The target was a phosphoglycerate mutase family protein from Butyrivibrio proteoclasticus. Its binding site combined a largely hydrophobic surface with a more polar region rich in arginine and histidine, and the starting design, an 84-residue minibinder, met it mainly through helices 1 and 5. All structures were computed, and effects on binding were inferred from the modelled interfaces rather than measured.

Target sequence: MGLVFYEKNREDIMKIYFARHGQTDWNILRKVQGTTDIPLNETGMLQANELCQYLQDNHISFAKIYTSYQIRARQTAQIIDWHFHTGFEVVNGLEEMNLGLFEALDNILEQYDTSSDQNLLIISHGAVIMTLIAMNNNIPFEQSHTIAVENARPIEFTIEELYEIKRRLN

Starting design: MNKDSKYSEKTQLALFKYFFKLGQSLLESDIDEEVLENEDVQNLIKMFEKYDVDELENLTDEEFEKESKVLSKALKILGEYFFD

Each candidate was made from the template, the best design so far, and compared with it. The first, D to R at position 32, was predicted to leave association with the target essentially unaltered. This binder loop residue had no stable contact, and arginine only grazed the target's R30, so reversing the charge probably mattered little. The template was kept.

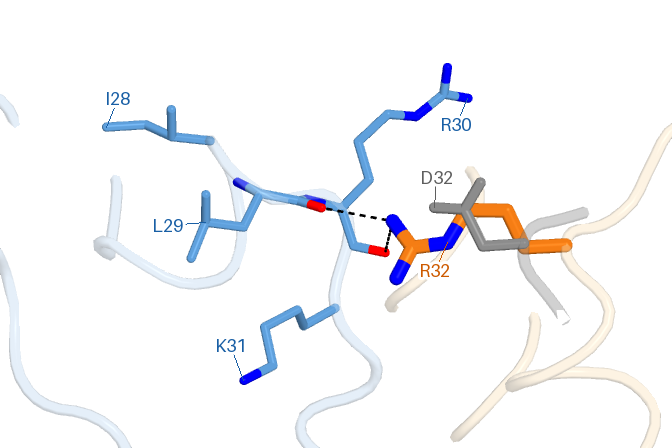
D to R at position 32 near target R30 and K31, with the old side chain gray, the new one orange and target residues blue. Each close-up shows one of several predicted models, with close polar atoms joined by dashes; a bond that most other predictions lack is treated as absent in the text.

For L to F at position 26, in helix 1, predicted affinity improved. Leucine had made no lasting contact, whereas phenylalanine lay against the target's H145, plausibly because the larger ring could bridge the gap. The binder's S29 also gained a hydrogen bond to H145, although its L22 lost contact with target M97. This candidate became the template.

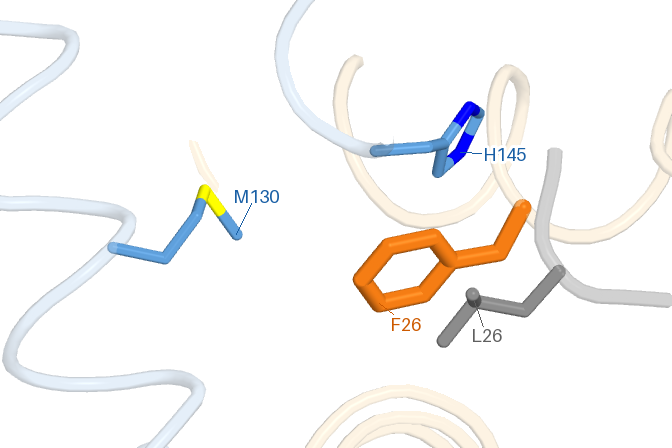
L to F at position 26, with target M130 and H145.

Predicted affinity for Y to W at position 81, in helix 5, was about the same. Both rings rested against the target's R30, suggesting that tyrosine already supplied what an aromatic face could offer this arginine. The mutation was set aside.

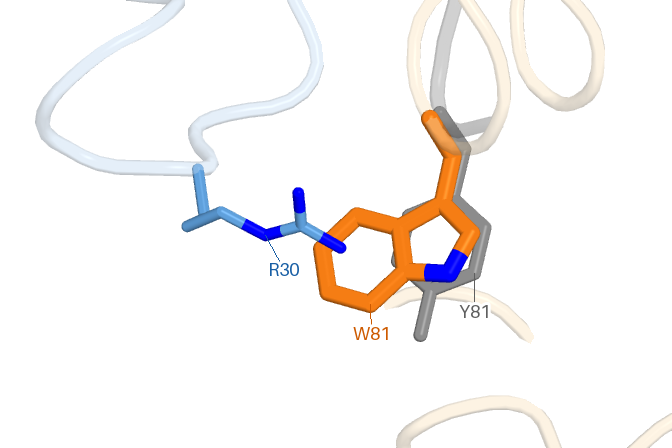
Y to W at position 81, with target R30.

With F to H at position 19 and S to P at position 25, binding was expected to decrease sharply, and the complex could not be modelled reliably. Phenylalanine had touched the target's M97 and L99, while serine had hydrogen-bonded to the backbone of target F141. Histidine may have been too polar for its surroundings, and proline, which lacks the hydroxyl, may have distorted helix 1. Their effects could not be separated, and both were discarded.

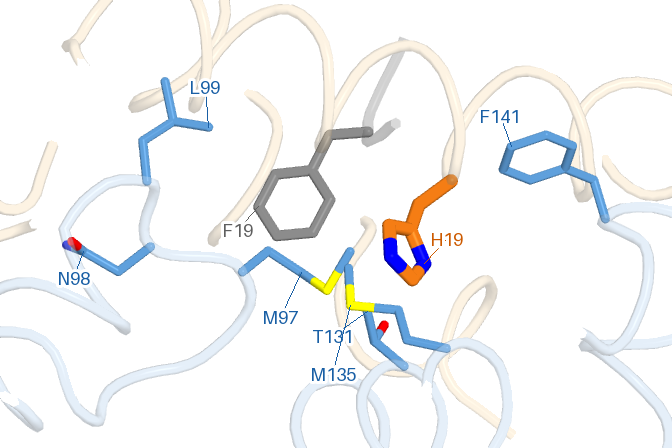
F to H at position 19, laid onto the earlier design's pose, with target M97, L99 and T131.

Together, F to I at position 19 and K to R at position 76 greatly strengthened the predicted association. Isoleucine kept contact with the target's M97 but not L99. In helix 5, lysine had only skirted the target, whereas arginine formed a salt bridge with its E96, perhaps helped by a longer reach. The binder's S5 and Y7 also gained hydrogen bonds to target E103 and D106, respectively. The pair entered the template, though neither could be credited alone.

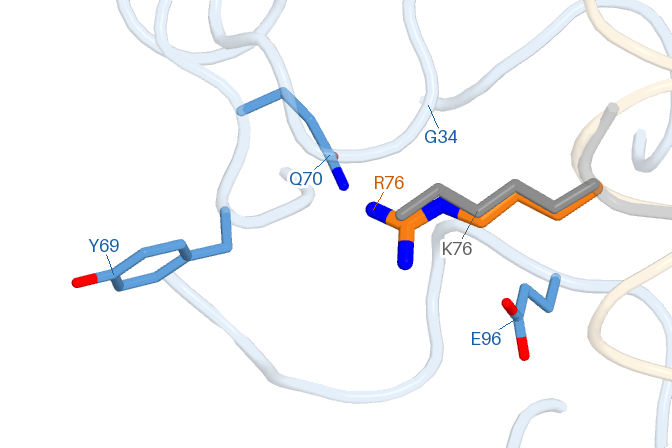
K to R at position 76, with target Y69 and E96.

For I back to F at position 19, combined with S to A at position 29, computed affinity rose. The ring reached the target's N98 and T131 as well as M97, while alanine gave up the loop's hydrogen bond to target H145. Fuller packing may have outweighed that loss, which would also suggest that isoleucine had not driven the preceding gain. Both mutations were carried forward.

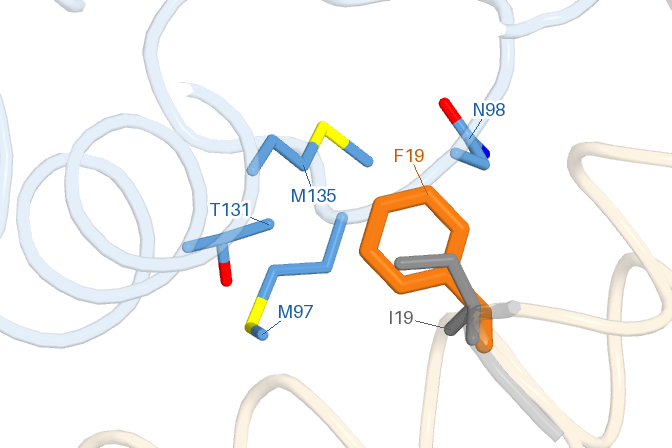
I to F at position 19, with target M97, N98 and T131.

Predicted affinity was little changed by K to Q at position 21 with D to G at position 84. Glutamine lay against the target's F141 as lysine had. At the binder's C terminus, glycine lost a salt bridge to target R20 and a hydrogen bond to G126, but its backbone bonded to H21. Neither original charge appeared essential, and the template stood.

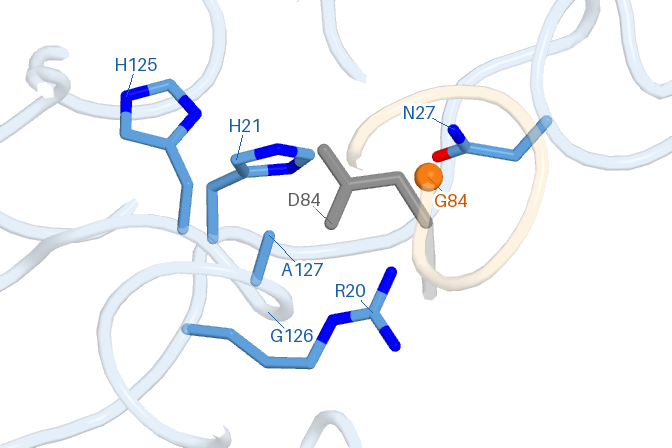
D to G at position 84, with target R20, H21 and G126.

With T to L at position 11, in helix 1, binding was expected to stay level. A hydrogen bond to the target's N170 gave way to packing against its K166 and N170, apparently an even exchange. Threonine was retained.

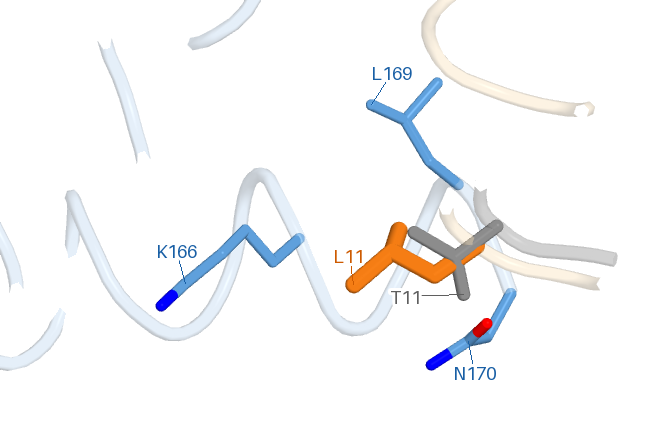
T to L at position 11, with target K166 and N170.

The combination of S to H at position 5 and Y to F at position 18 weakened the predicted association. In the N-terminal loop, histidine kept the hydrogen bond to the target's E103 and added contact with L99. In helix 1, phenylalanine still met target M135 and F141 and also reached T131. These contacts did not explain the decline, although the binder's Y7 no longer lay against E103. Neither mutation was kept.

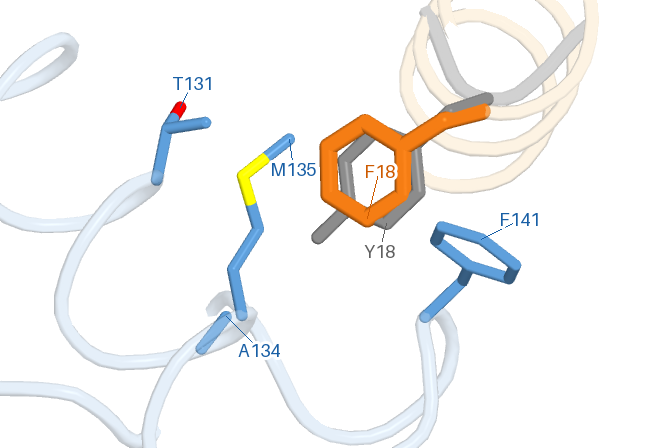
Y to F at position 18, with target T131, M135 and F141.

For L to W at position 15, in helix 1, modelled affinity declined. Tryptophan retained leucine's contacts with the target's L99, F102 and L169 and extended to M135 and K166. However, the binder's Y7 lost its packing against target D106 and K166, so the bulky ring may have crowded the neighbouring interface. Leucine remained.

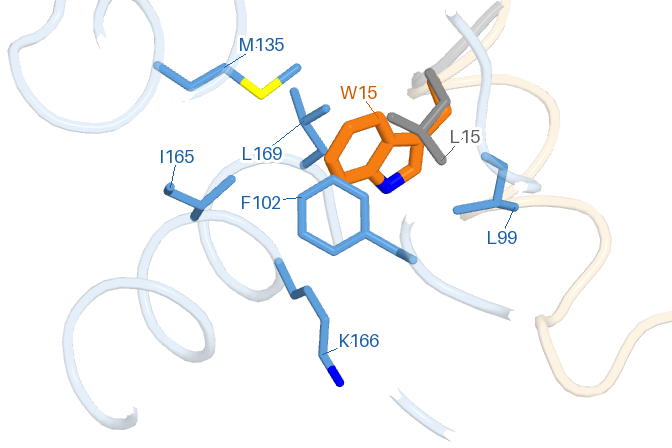
L to W at position 15, with target L99, F102, M135, K166 and L169.

Predicted affinity for N to L at position 38 was effectively unaltered. Either side chain merely brushed the target's V32 from a binder loop, probably too distant for added hydrophobicity to count. The template was unchanged.

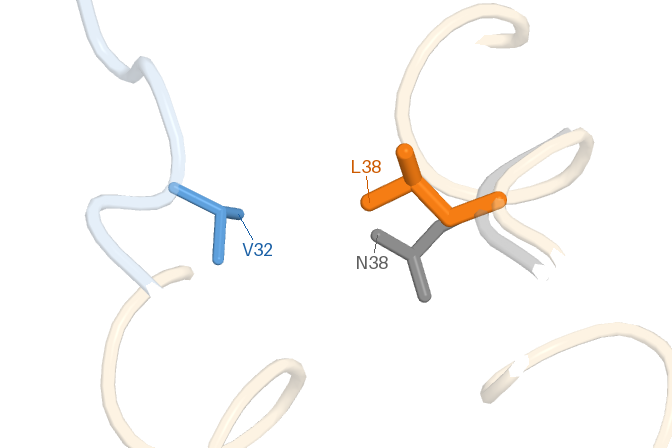
N to L at position 38, with target V32.

With F back to L at position 26 and F to Y at position 83, binding was expected to remain about the same. Leucine lost the contact that phenylalanine by then made with the target's M130. In helix 5, tyrosine stayed against target G126, A127 and M130, trading contact with H145 for a hydrogen bond to the backbone of S144. A gain may have offset a loss, but this was not tested, and both phenylalanines were kept.

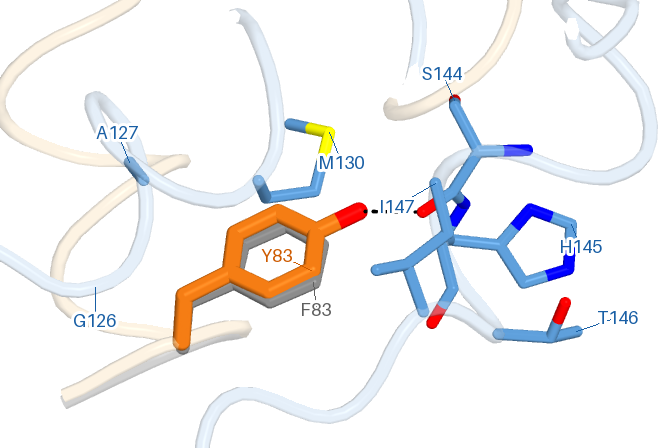
F to Y at position 83, with target G126, A127, M130 and S144.

Pairing L to A at position 15 with L to I at position 75 did not appreciably alter the predicted association. Alanine still touched the target's L99 but no longer F102 or L169, while isoleucine in helix 5 preserved contact with M97. The binder's Y81 and D84 gained hydrogen bonds to target R30 and R20, respectively, possibly in compensation. Position 15 thus seemed to tolerate shrinking better than enlargement, but neither mutation was adopted.

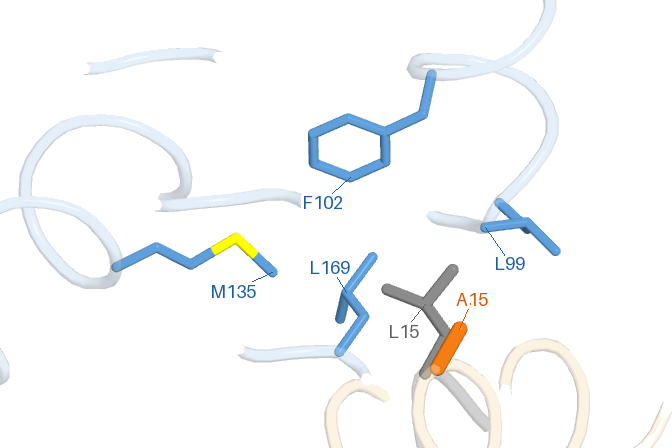
L to A at position 15, with target L99, F102 and L169.

For S to R at position 8 with Y to M at position 18, predicted affinity fell steeply. The loop serine had lightly touched the target's N170, and arginine found no stable partner. Methionine still met target M135 and F141, but the binder's S5 lost its hydrogen bond to E103 and its Y7 lost packing against L99 and E103. Either a disturbed loop or the missing tyrosine at position 18 could have been responsible, and both mutations were rejected.

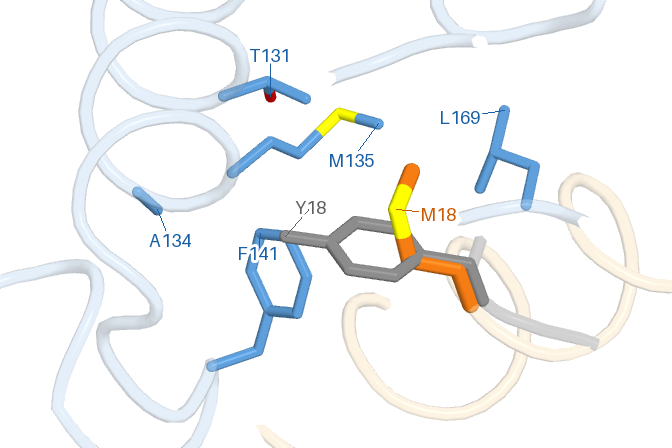
Y to M at position 18, with target M135 and F141.

Predicted affinity for Y to E at position 7 was severely compromised. This loop tyrosine had lain across the target's L99, E103, D106 and K166 and hydrogen-bonded to D106, whereas glutamate scarcely reached K166. Removing the ring and placing a negative charge near acidic residues probably both contributed. The binder's S5 also lost its bond to E103, and tyrosine was retained.

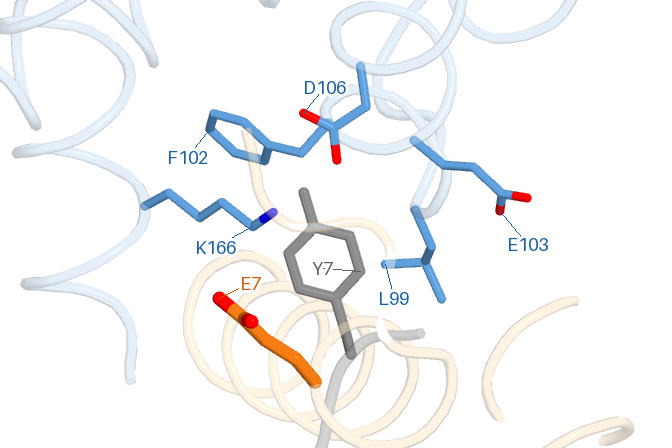
Y to E at position 7, with target L99, E103, D106 and K166.

The best design overall therefore carried L to F at position 26, S to A at position 29 and K to R at position 76. It was predicted to bind far better than the starting design, with a confidently modelled interface in which its R76 hydrogen-bonded to the target's Y69.

Final design: MNKDSKYSEKTQLALFKYFFKLGQSFLEADIDEEVLENEDVQNLIKMFEKYDVDELENLTDEEFEKESKVLSKALRILGEYFFD

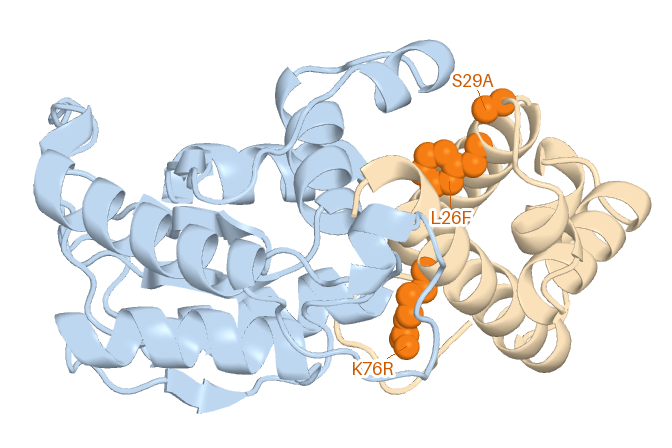
The final complex, with the target pale blue, the binder pale orange and side chains that differ from the start as orange spheres.

Overall, the predictions favored a binder with tyrosine at position 7, able both to cover the target's L99 and to hydrogen-bond to D106. Along helix 1, they favored phenylalanine at position 26 near target M130 and H145 and a hydrophobic side chain no larger than leucine at position 15. Less certainly, since these were changed only in pairs, they favored tyrosine at position 18 against target M135 and F141, and a hydrophobic residue, preferably phenylalanine, at position 19 against M97. In helix 5, arginine at position 76 appeared to suit the target's Y69 and E96, aromatic rings served at positions 81 and 83, and the untested E80 formed a salt bridge with target R72. Binder positions 11, 21, 32, 38 and 84 tolerated the changes tried. The predictions argued against an acid at position 7, tryptophan at position 15, histidine at position 19 together with proline at position 25, and combinations that altered the N-terminal loop while replacing the binder's Y18.